Changing a nanobody at its interface with a peptidylprolyl isomerase

The target is a vertebrate peptidylprolyl isomerase, an enzyme that interconverts the cis and trans forms of peptide bonds preceding proline.

Target sequence: MGVDLETISPGDGRTFPKKGQTCVVHYTGMLQNGRKFDSSRDRNKPFKFKIGRQEVIKGWEEGVAQMSLGQRAKLTCSPDVAYGATGHPGVIPPNATLIFDVELIRIE

The binder is a nanobody of 116 residues.

Starting sequence: EVQLVESGGGLVQPGRSLTLSCAASGFTFSDYSMGWYRQAPGKQRELVAAIRDSITGYADSVKGRFTISRDNAKNSIYLQMNSLRPEDTALYYCAALGDNGLIIYWGQGTQVTVSS

Backbone model:
Amino acid sequence: MGVDLETISPGDGRTFPKKGQTCVVHYTGMLQNGRKFDSSRDRNKPFKFKIGRQEVIKGWEEGVAQMSLGQRAKLTCSPDVAYGATGHPGVIPPNATLIFDVELIRIE
Amino acid sequence: EVQLVESGGGLVQPGRSLTLSCAASGFTFSDYSMGWYRQAPGKQRELVAAIRDSITGYADSVKGRFTISRDNAKNSIYLQMNSLRPEDTALYYCAALGDNGLIIYWGQGTQVTVSS
């Protein structure tokens, strides 16, 4: 099952993150029932991470790598590419499918 | 500067017990969820145990055998591993989990080998 990517707004279609680069994103994370658990947009501060360094869950590693610069997409992460049966106690329940609205603003 | 330092790994016989420790520094320890990942050769890293405050979660493969605990005064988490099996052989990593639901910091790992 892994990660499913559905484009909301297209990117340039040619500039993709490479291992070790910093991705600058805005995101909103939701449970499958629509409940928001986090959002960089609510903080008015983009989130940065180095792709290919396991700084984020596997669903993001795989999903954001498929996004081109400027793209906004819905990432649906099954539990096996998120937190599995363990969950993220107090934040993400066990065996949760996570939905992320992610916009790839910049690659640095 | 954030540091997570694992210790307590080693070679043990099946059925025995082992306790892993992780000492944290460089951040406000009590604000983070903490977890243990493991990676066996040729496998993906697997989150096996996580803790936030007093709430814990475990992978199905370790439920009833592994117990995660946390000591905020010592900025440490522990993994008590009982009834060890050869399939528990892996490099075990301590991790700090961000409030955003994403993984933020990793330790260097400590090797656990379970064999006769």
């Amino acid at each position: 099952m892994g990660v499913d990517l559905e484009t909301i707004s297209p990117g340039d279609g040619r500039t993709f993150p490479k291992k070790g680069q910093t991705c600058v994103v805005h995101y909103t994370g939701m449970l499958q029932n629509g409940r928001k658990f986090d959002s960089s947009r609510d903080r008015n501060k983009p989130f940065k991470f180095k792709i290919g360094r396991q700084e984020v869950i596997k669903g993001w590693e795989e999903g954001v790598a498929q996004m081109s610069l400027g793209q906004r997409a819905k990432l649906t992460c099954s539990p096996d590419v998120a937190y599995g049966a363990t969950g993220h106690p107090g934040v993400i329940p066990p065996n949760a499918t996570l939905i992320f609205d992610v916009e790839l603003i910049r690659i640095e | 500067e954030v540091q997570l330092v694992e210790s307590g790994g080693g070679l043990v016989q099946p059925g025995r017990s082992l306790t892993l420790s992780c000492a944290a520094s460089g951040f406000t320890f009590s604000d983070y969820s903490m977890g243990w990942y493991r990676q066996a050769p040729g496998k993906q890293r697997e989150l096996v145990a996580a803790i936030r405050d007093s709430i814990t979660g475990y992978a199905d493969s370790v439920k009833g055998r592994f117990t995660i605990s946390r000591d905020n005064a010592k900025n440490s988490i522990y993994l008590q591993m009982n009834s060890l099996r050869p399939e528990d052989t892996a490099l075990y990593y301590c991790a700090a989990l961000g409030d955003n639901g994403l993984i933020i910091y990793w330790g260097q790992g400590t090797q656990v080998t379970v064999s006769s």

The target's site includes Y27, F37, D38, F47, K48, F49 and F100 in strands, and K58 and W60 in helices. Loops supply Q54 through I57, as well as Y83, A85 through P89, and V91. The starting binder meets this surface with two of its binding loops, CDR2 and CDR3, and part of its framework. Numbering is sequential along each chain and follows no antibody scheme. All structures and binding outcomes here are computed, not measured.

Suppose the budget covers only candidates that improve binding. Does R52W, in the binder's CDR2, qualify?

Prediction: It does not; computed binding goes down. Binder R52 rests against target P89, whereas the tryptophan candidate has no reliable pose. A rigid, bulky ring may fit less easily here than a flexible arginine, though there are no new contacts to confirm this. The starting design stays.

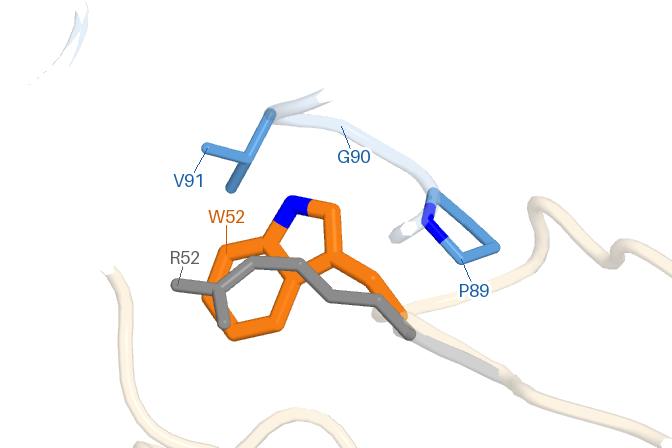
R52W beside target P89, G90 and V91, with the old side chain in gray, the new one in orange and target residues in blue. In every panel, a dashed line is a polar contact in that particular model; the text counts only contacts that most of the models share.

Would a candidate with A50T in CDR2 and G98S in CDR3 bind less well than the best design so far?

Prediction: Yes, it is expected to bind far less well. Binder A50 lies against target P89, and the backbone of binder G98 hydrogen-bonds to target H88. With both enlarged, the binder cannot be placed with confidence. Crowding is plausible, but neither change can be blamed alone. Both are dropped.

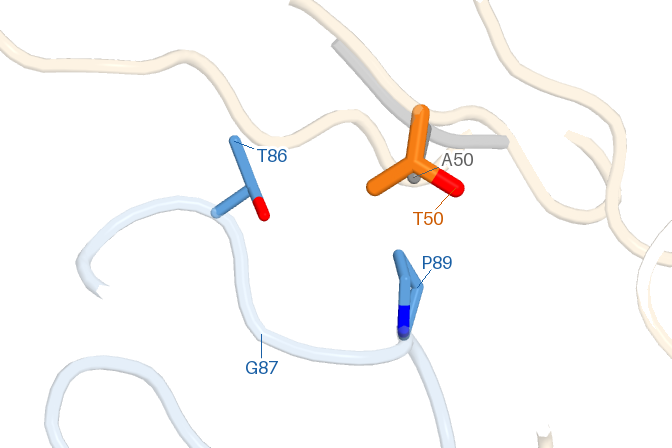
A50T with target T86, G87 and P89.

Does I55E, in CDR2, improve binding, or is it a liability?

Prediction: Neither; it is modelled as neutral. The binder's isoleucine touches target P89, while the glutamate hydrogen-bonds to the backbone of target G90. A nonpolar contact seems to be traded for a polar one of similar worth. The binder keeps I55.

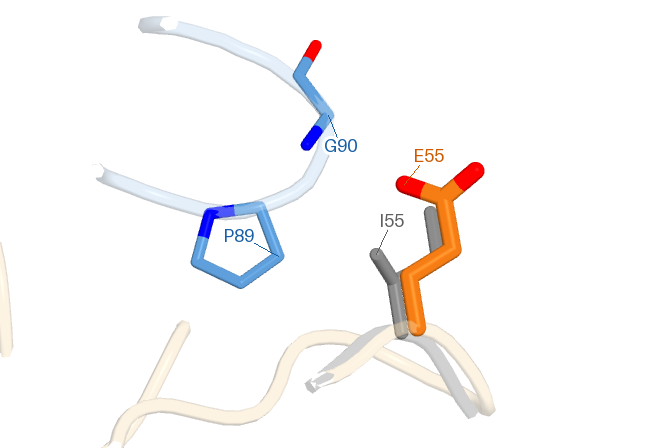
I55E with target P89 and G90.

Following A50F in CDR2, how does the binder compare with the best design so far?

Prediction: Its computed binding is far worse. The alanine's methyl group fits against target P89, but with phenylalanine no dependable pose emerges. The space probably cannot hold an aromatic ring, however well such rings pair with proline elsewhere. Alanine stays.

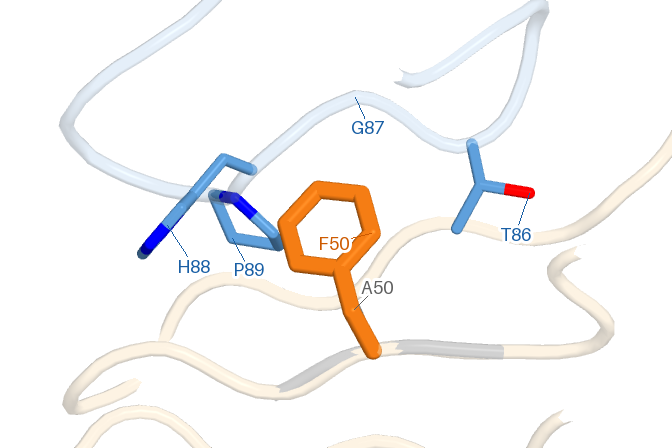
A50F laid onto the earlier design's pose, with target T86, G87, H88 and P89.

Where does the candidate with N100D, in CDR3, land relative to the best design so far?

Prediction: Far above it in expected binding. Binder N100 sits against target D38, and the aspartate puts a negative charge near that same acid. Like charges normally repel, so this contact does not explain the gain.

Elsewhere, binder S33 gains a hydrogen bond to the backbone of target P89. Binder L102 forms a backbone-to-backbone hydrogen bond with target I57, and binder I104 settles against that residue too, while binder W106 loses its packing against target Q54. The benefit may come from this wider adjustment. N100D is carried forward.

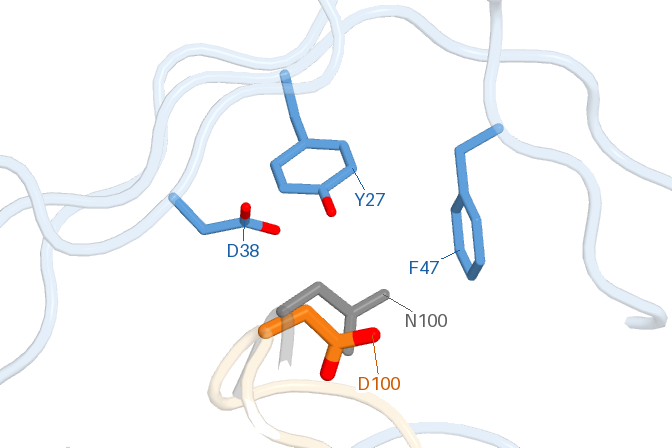
N100D with target Y27, D38 and F47.

If only improvements in binding are worth paying for, does A50Q in CDR2 qualify?

Prediction: No; modelled binding falls sharply. Binder A50 touches target P89, and replacing it with glutamine leaves the pose uncertain. Glutamine is flexible and polar where phenylalanine is rigid and nonpolar, so their shared outcome points to size as the likely problem. The change is discarded.

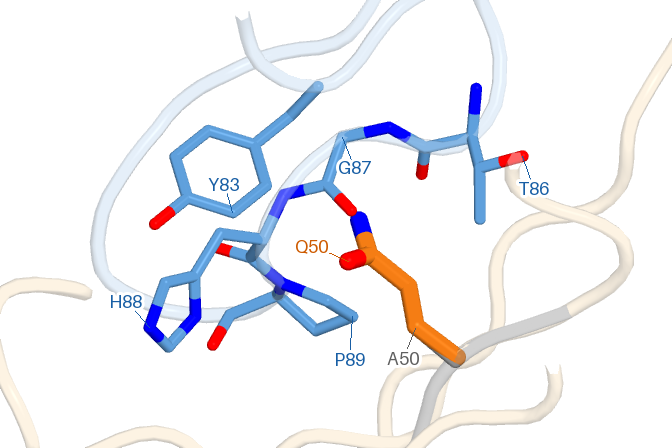
A50Q laid onto the earlier design's pose, with target Y83 and T86 through P89.

Would the candidate with R52G, in CDR2, bind less well than the best design so far?

Prediction: No, it is expected to bind better. The binder's arginine leans on target P89, which the glycine only grazes. Reduced contact does not itself explain an improvement, though glycine might let the loop settle more comfortably in this design. R52G is kept alongside N100D.

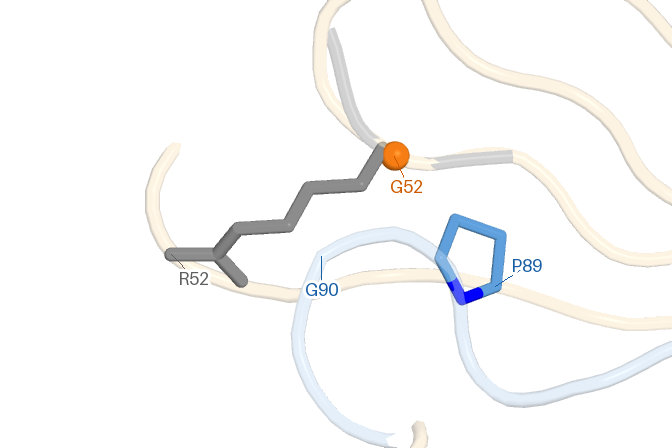
R52G with target P89 and G90.

Do D99S and I103R, made together in CDR3, improve binding, or are they a liability?

Prediction: They improve computed binding. Binder position 99 only brushes target H88 and V91, before and after. Binder I103 lies against target F47 at this stage; arginine preserves that contact and adds a hydrogen bond to the backbone of target K48 and a salt bridge with target E55. The close approach of binder D100 to target D38 also disappears.

Arginine seems suited to this spot, offering a hydrocarbon stem for packing and a positive tip for the acid. However, D99S also removes a negative charge from the loop, and the two effects cannot be separated. Both changes are carried forward.

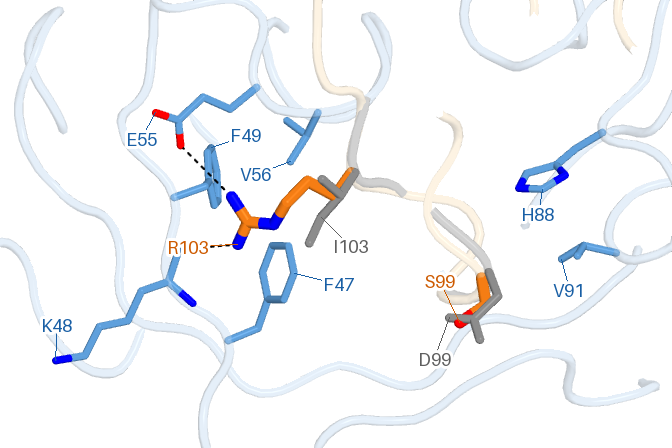
I103R and D99S with target F47, K48, E55, H88 and V91.

After A59H in CDR2, how does binding compare with that of the best design so far?

Prediction: The two are modelled as comparable. Either binder residue hydrogen-bonds to target T86 through its own backbone, which probably explains why the side chain matters little. The binder keeps A59.

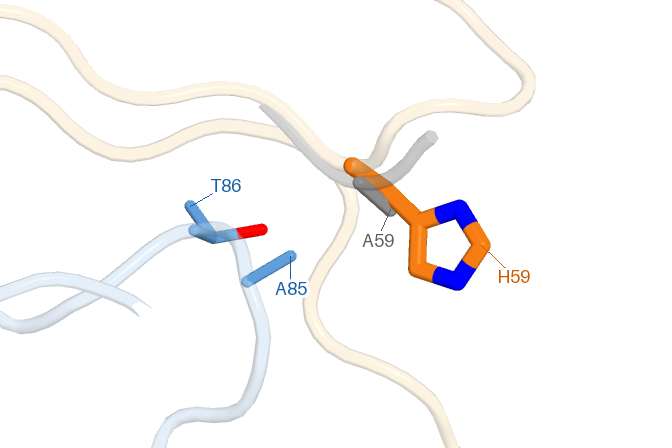
A59H with target A85 and T86.

Where does L97N, in CDR3, place the binder relative to the best design so far?

Prediction: Far below it in computed binding. Binder L97 nestles against target Y83 and H88. Asparagine still touches the histidine but exchanges packing against the tyrosine for a hydrogen bond. Binder S33 also loses its bond to the backbone of target P89, and binder D100 again nears target D38. The new polar contact apparently cannot replace leucine's fit against the rings. Leucine stays.

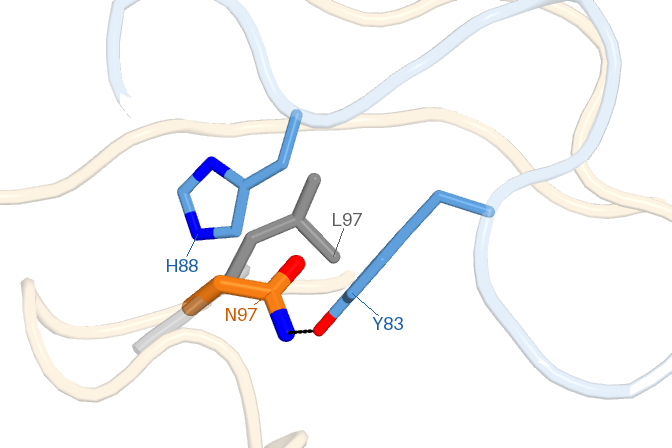
L97N with target Y83 and H88.

The budget is reserved for stronger binders. Does the candidate with I104H, in CDR3, qualify?

Prediction: It does not; expected binding drops steeply. Binder I104 pairs its backbone with that of target E55 and rests on target I57. Histidine retains both contacts and adds packing and a hydrogen bond with target Y83, so the contacts alone do not explain the loss. Burying a polar ring may cost more than the additions return. The change is dropped.

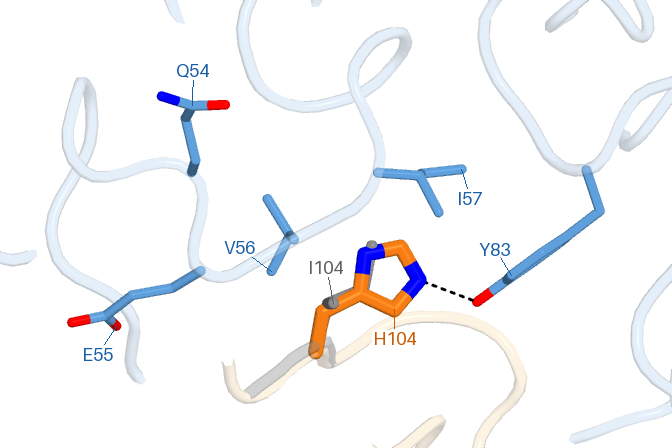
I104H with target Q54 through I57 and Y83.

Would I51V, in CDR2, make the nanobody bind less well than the best design so far?

Prediction: No, it is expected to bind about as well. Both binder residues have only glancing contact with target P89, so trimming a carbon presumably removes little from the interface. The binder keeps I51.

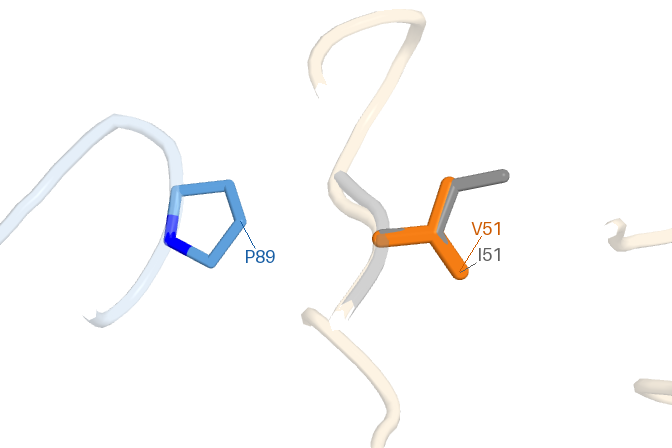
I51V with target P89.

Is S33K, in CDR1, a help to binding or a liability?

Prediction: Neither; its computed effect is neutral. Like the binder's serine, lysine hydrogen-bonds to the backbone of target P89, and it also lies against target H88. The cost of restraining a long, charged side chain may offset that extra contact. Serine stays.

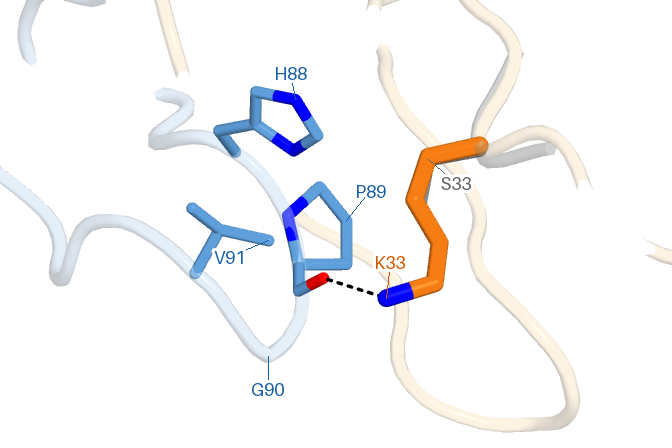
S33K with target H88, P89, G90 and V91.

Following L102V in CDR3, how does the binder compare with the best design so far?

Prediction: It is expected to bind comparably. Binder L102 sits among target Y27, F47, I57, W60 and F100, a largely aromatic pocket. Valine gives up packing against target Y27 and I57 but keeps the rest, along with the backbone bond to target I57. Both it and binder I104 gain contact with target V56, which may compensate for the shorter side chain. The binder keeps L102.

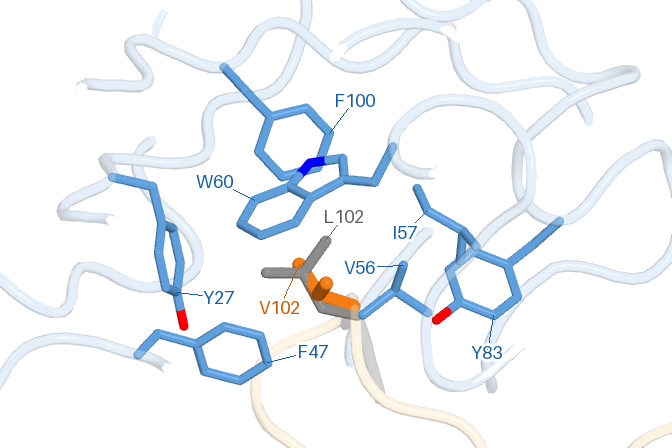
L102V with target Y27, F47, V56, I57, W60 and F100.

Where does G52R, which restores the original CDR2 residue, land relative to the best design so far?

Prediction: On par in modelled binding. The binder's glycine hardly reaches target P89; arginine rests on it again, and binder S33 gains a hydrogen bond to target H88. Glycine's earlier advantage does not reappear now that D99S and I103R are present, so it may depend on the surrounding sequence. The binder keeps G52.

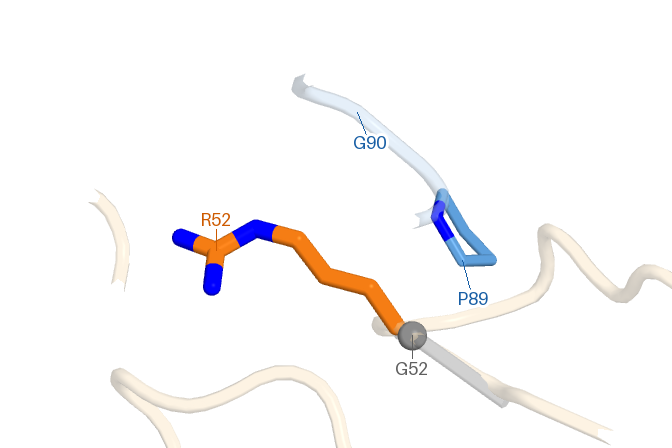
G52R with target P89 and G90.

With funds only for better binding, does the CDR2 pair A50R and G57E qualify?

Prediction: It does not; computed binding is far weaker. Beforehand, binder A50 meets target P89 and binder G57 skims target T86. Afterwards the pose shifts. The arginine lies against target T86 and hydrogen-bonds to the backbone of target Y83, while the glutamate touches target A85 and bonds to its backbone.

Binder D31, S33 and D53 find new contacts with target H88, G87 and P89, respectively. However, binder S33 loses its bond to target P89, and binder Q44 and L47 lose their packing against target K58 and Y83. Bulk at binder position 50 may displace the nanobody, consistent with earlier candidates, but G57E could contribute. Neither change is kept.

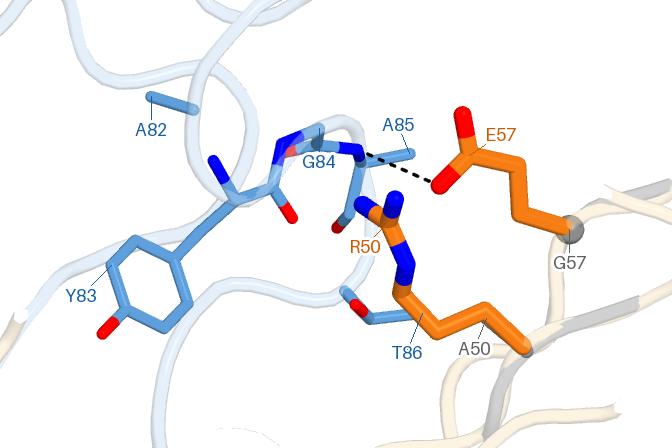
A50R and G57E, with the old binder laid onto the new pose, beside target A82 through T86.

Would the candidate with L97I, in CDR3, bind less well than the best design so far?

Prediction: Yes, its modelled binding is much weaker. Isoleucine touches target Y83 and H88 just as leucine does, but binder S33 loses its bond to the backbone of target P89, as with L97N. Nonpolar character alone seems insufficient: branching nearer the backbone may disturb the fit against this target loop. Leucine stays.

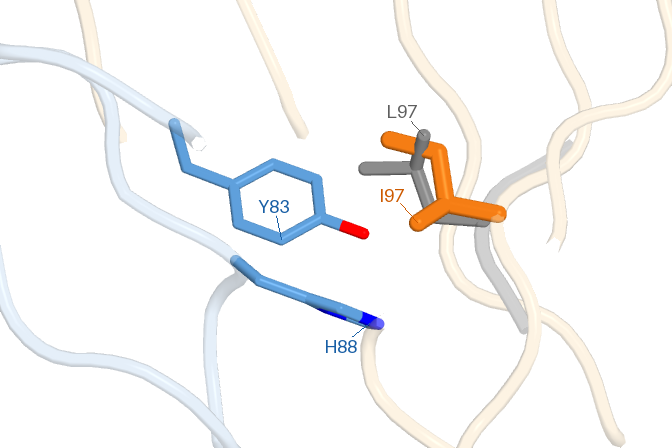
L97I with target Y83 and H88.

Does T28A, in CDR1, improve binding, or is it a liability?

Prediction: Neither; expected binding is about the same. Binder position 28 makes no lasting contact with the target as threonine or alanine, so there is probably little to gain or lose. The change is not kept.

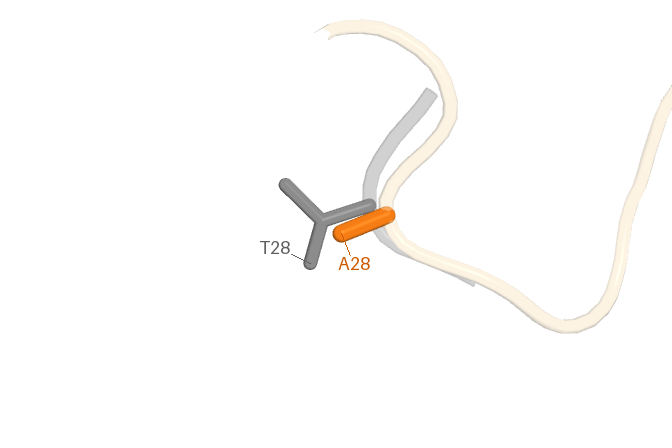
T28A, with no target residue near enough to be drawn.

The best design overall carries R52G, D99S, N100D and I103R. It is predicted to bind far better than the start, and its interface is modelled with confidence.

Final sequence: EVQLVESGGGLVQPGRSLTLSCAASGFTFSDYSMGWYRQAPGKQRELVAAIGDSITGYADSVKGRFTISRDNAKNSIYLQMNSLRPEDTALYYCAALGSDGLRIYWGQGTQVTVSS

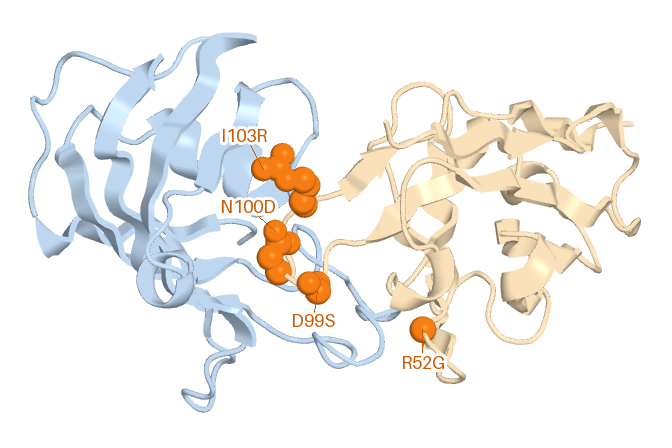
The whole final complex, with the target in pale blue, the binder in pale orange and side chains that differ from the start as orange spheres.

The predictions favor an interface centred on the binder's CDR3. Position 102 suits an aliphatic side chain, leucine or valine, in the target's aromatic pocket. Position 97 favors leucine against target Y83 and H88, and position 104 favors isoleucine against target I57. Aspartate is strongly preferred to asparagine at binder position 100, for reasons its own contacts leave unclear. Binder R103, favored together with S99, combines packing against target F47 with a salt bridge to target E55.

Around this core, the favored binder has a small alanine at 50 against target P89 and a hydrogen-bond donor at 33 for that proline's backbone. Framework residues Q44, L47 and W106 add support, as do backbone bonds from binder A59, G98 and G101. Binder position 52 accepts glycine or, in the final setting, arginine, and positions 28, 51, 55 and 59 tolerate the changes tried. The predictions argue against giving the binder bulk at 50, tryptophan at 52, asparagine or isoleucine at 97, or histidine at 104, even where the replacement offers a new hydrogen bond.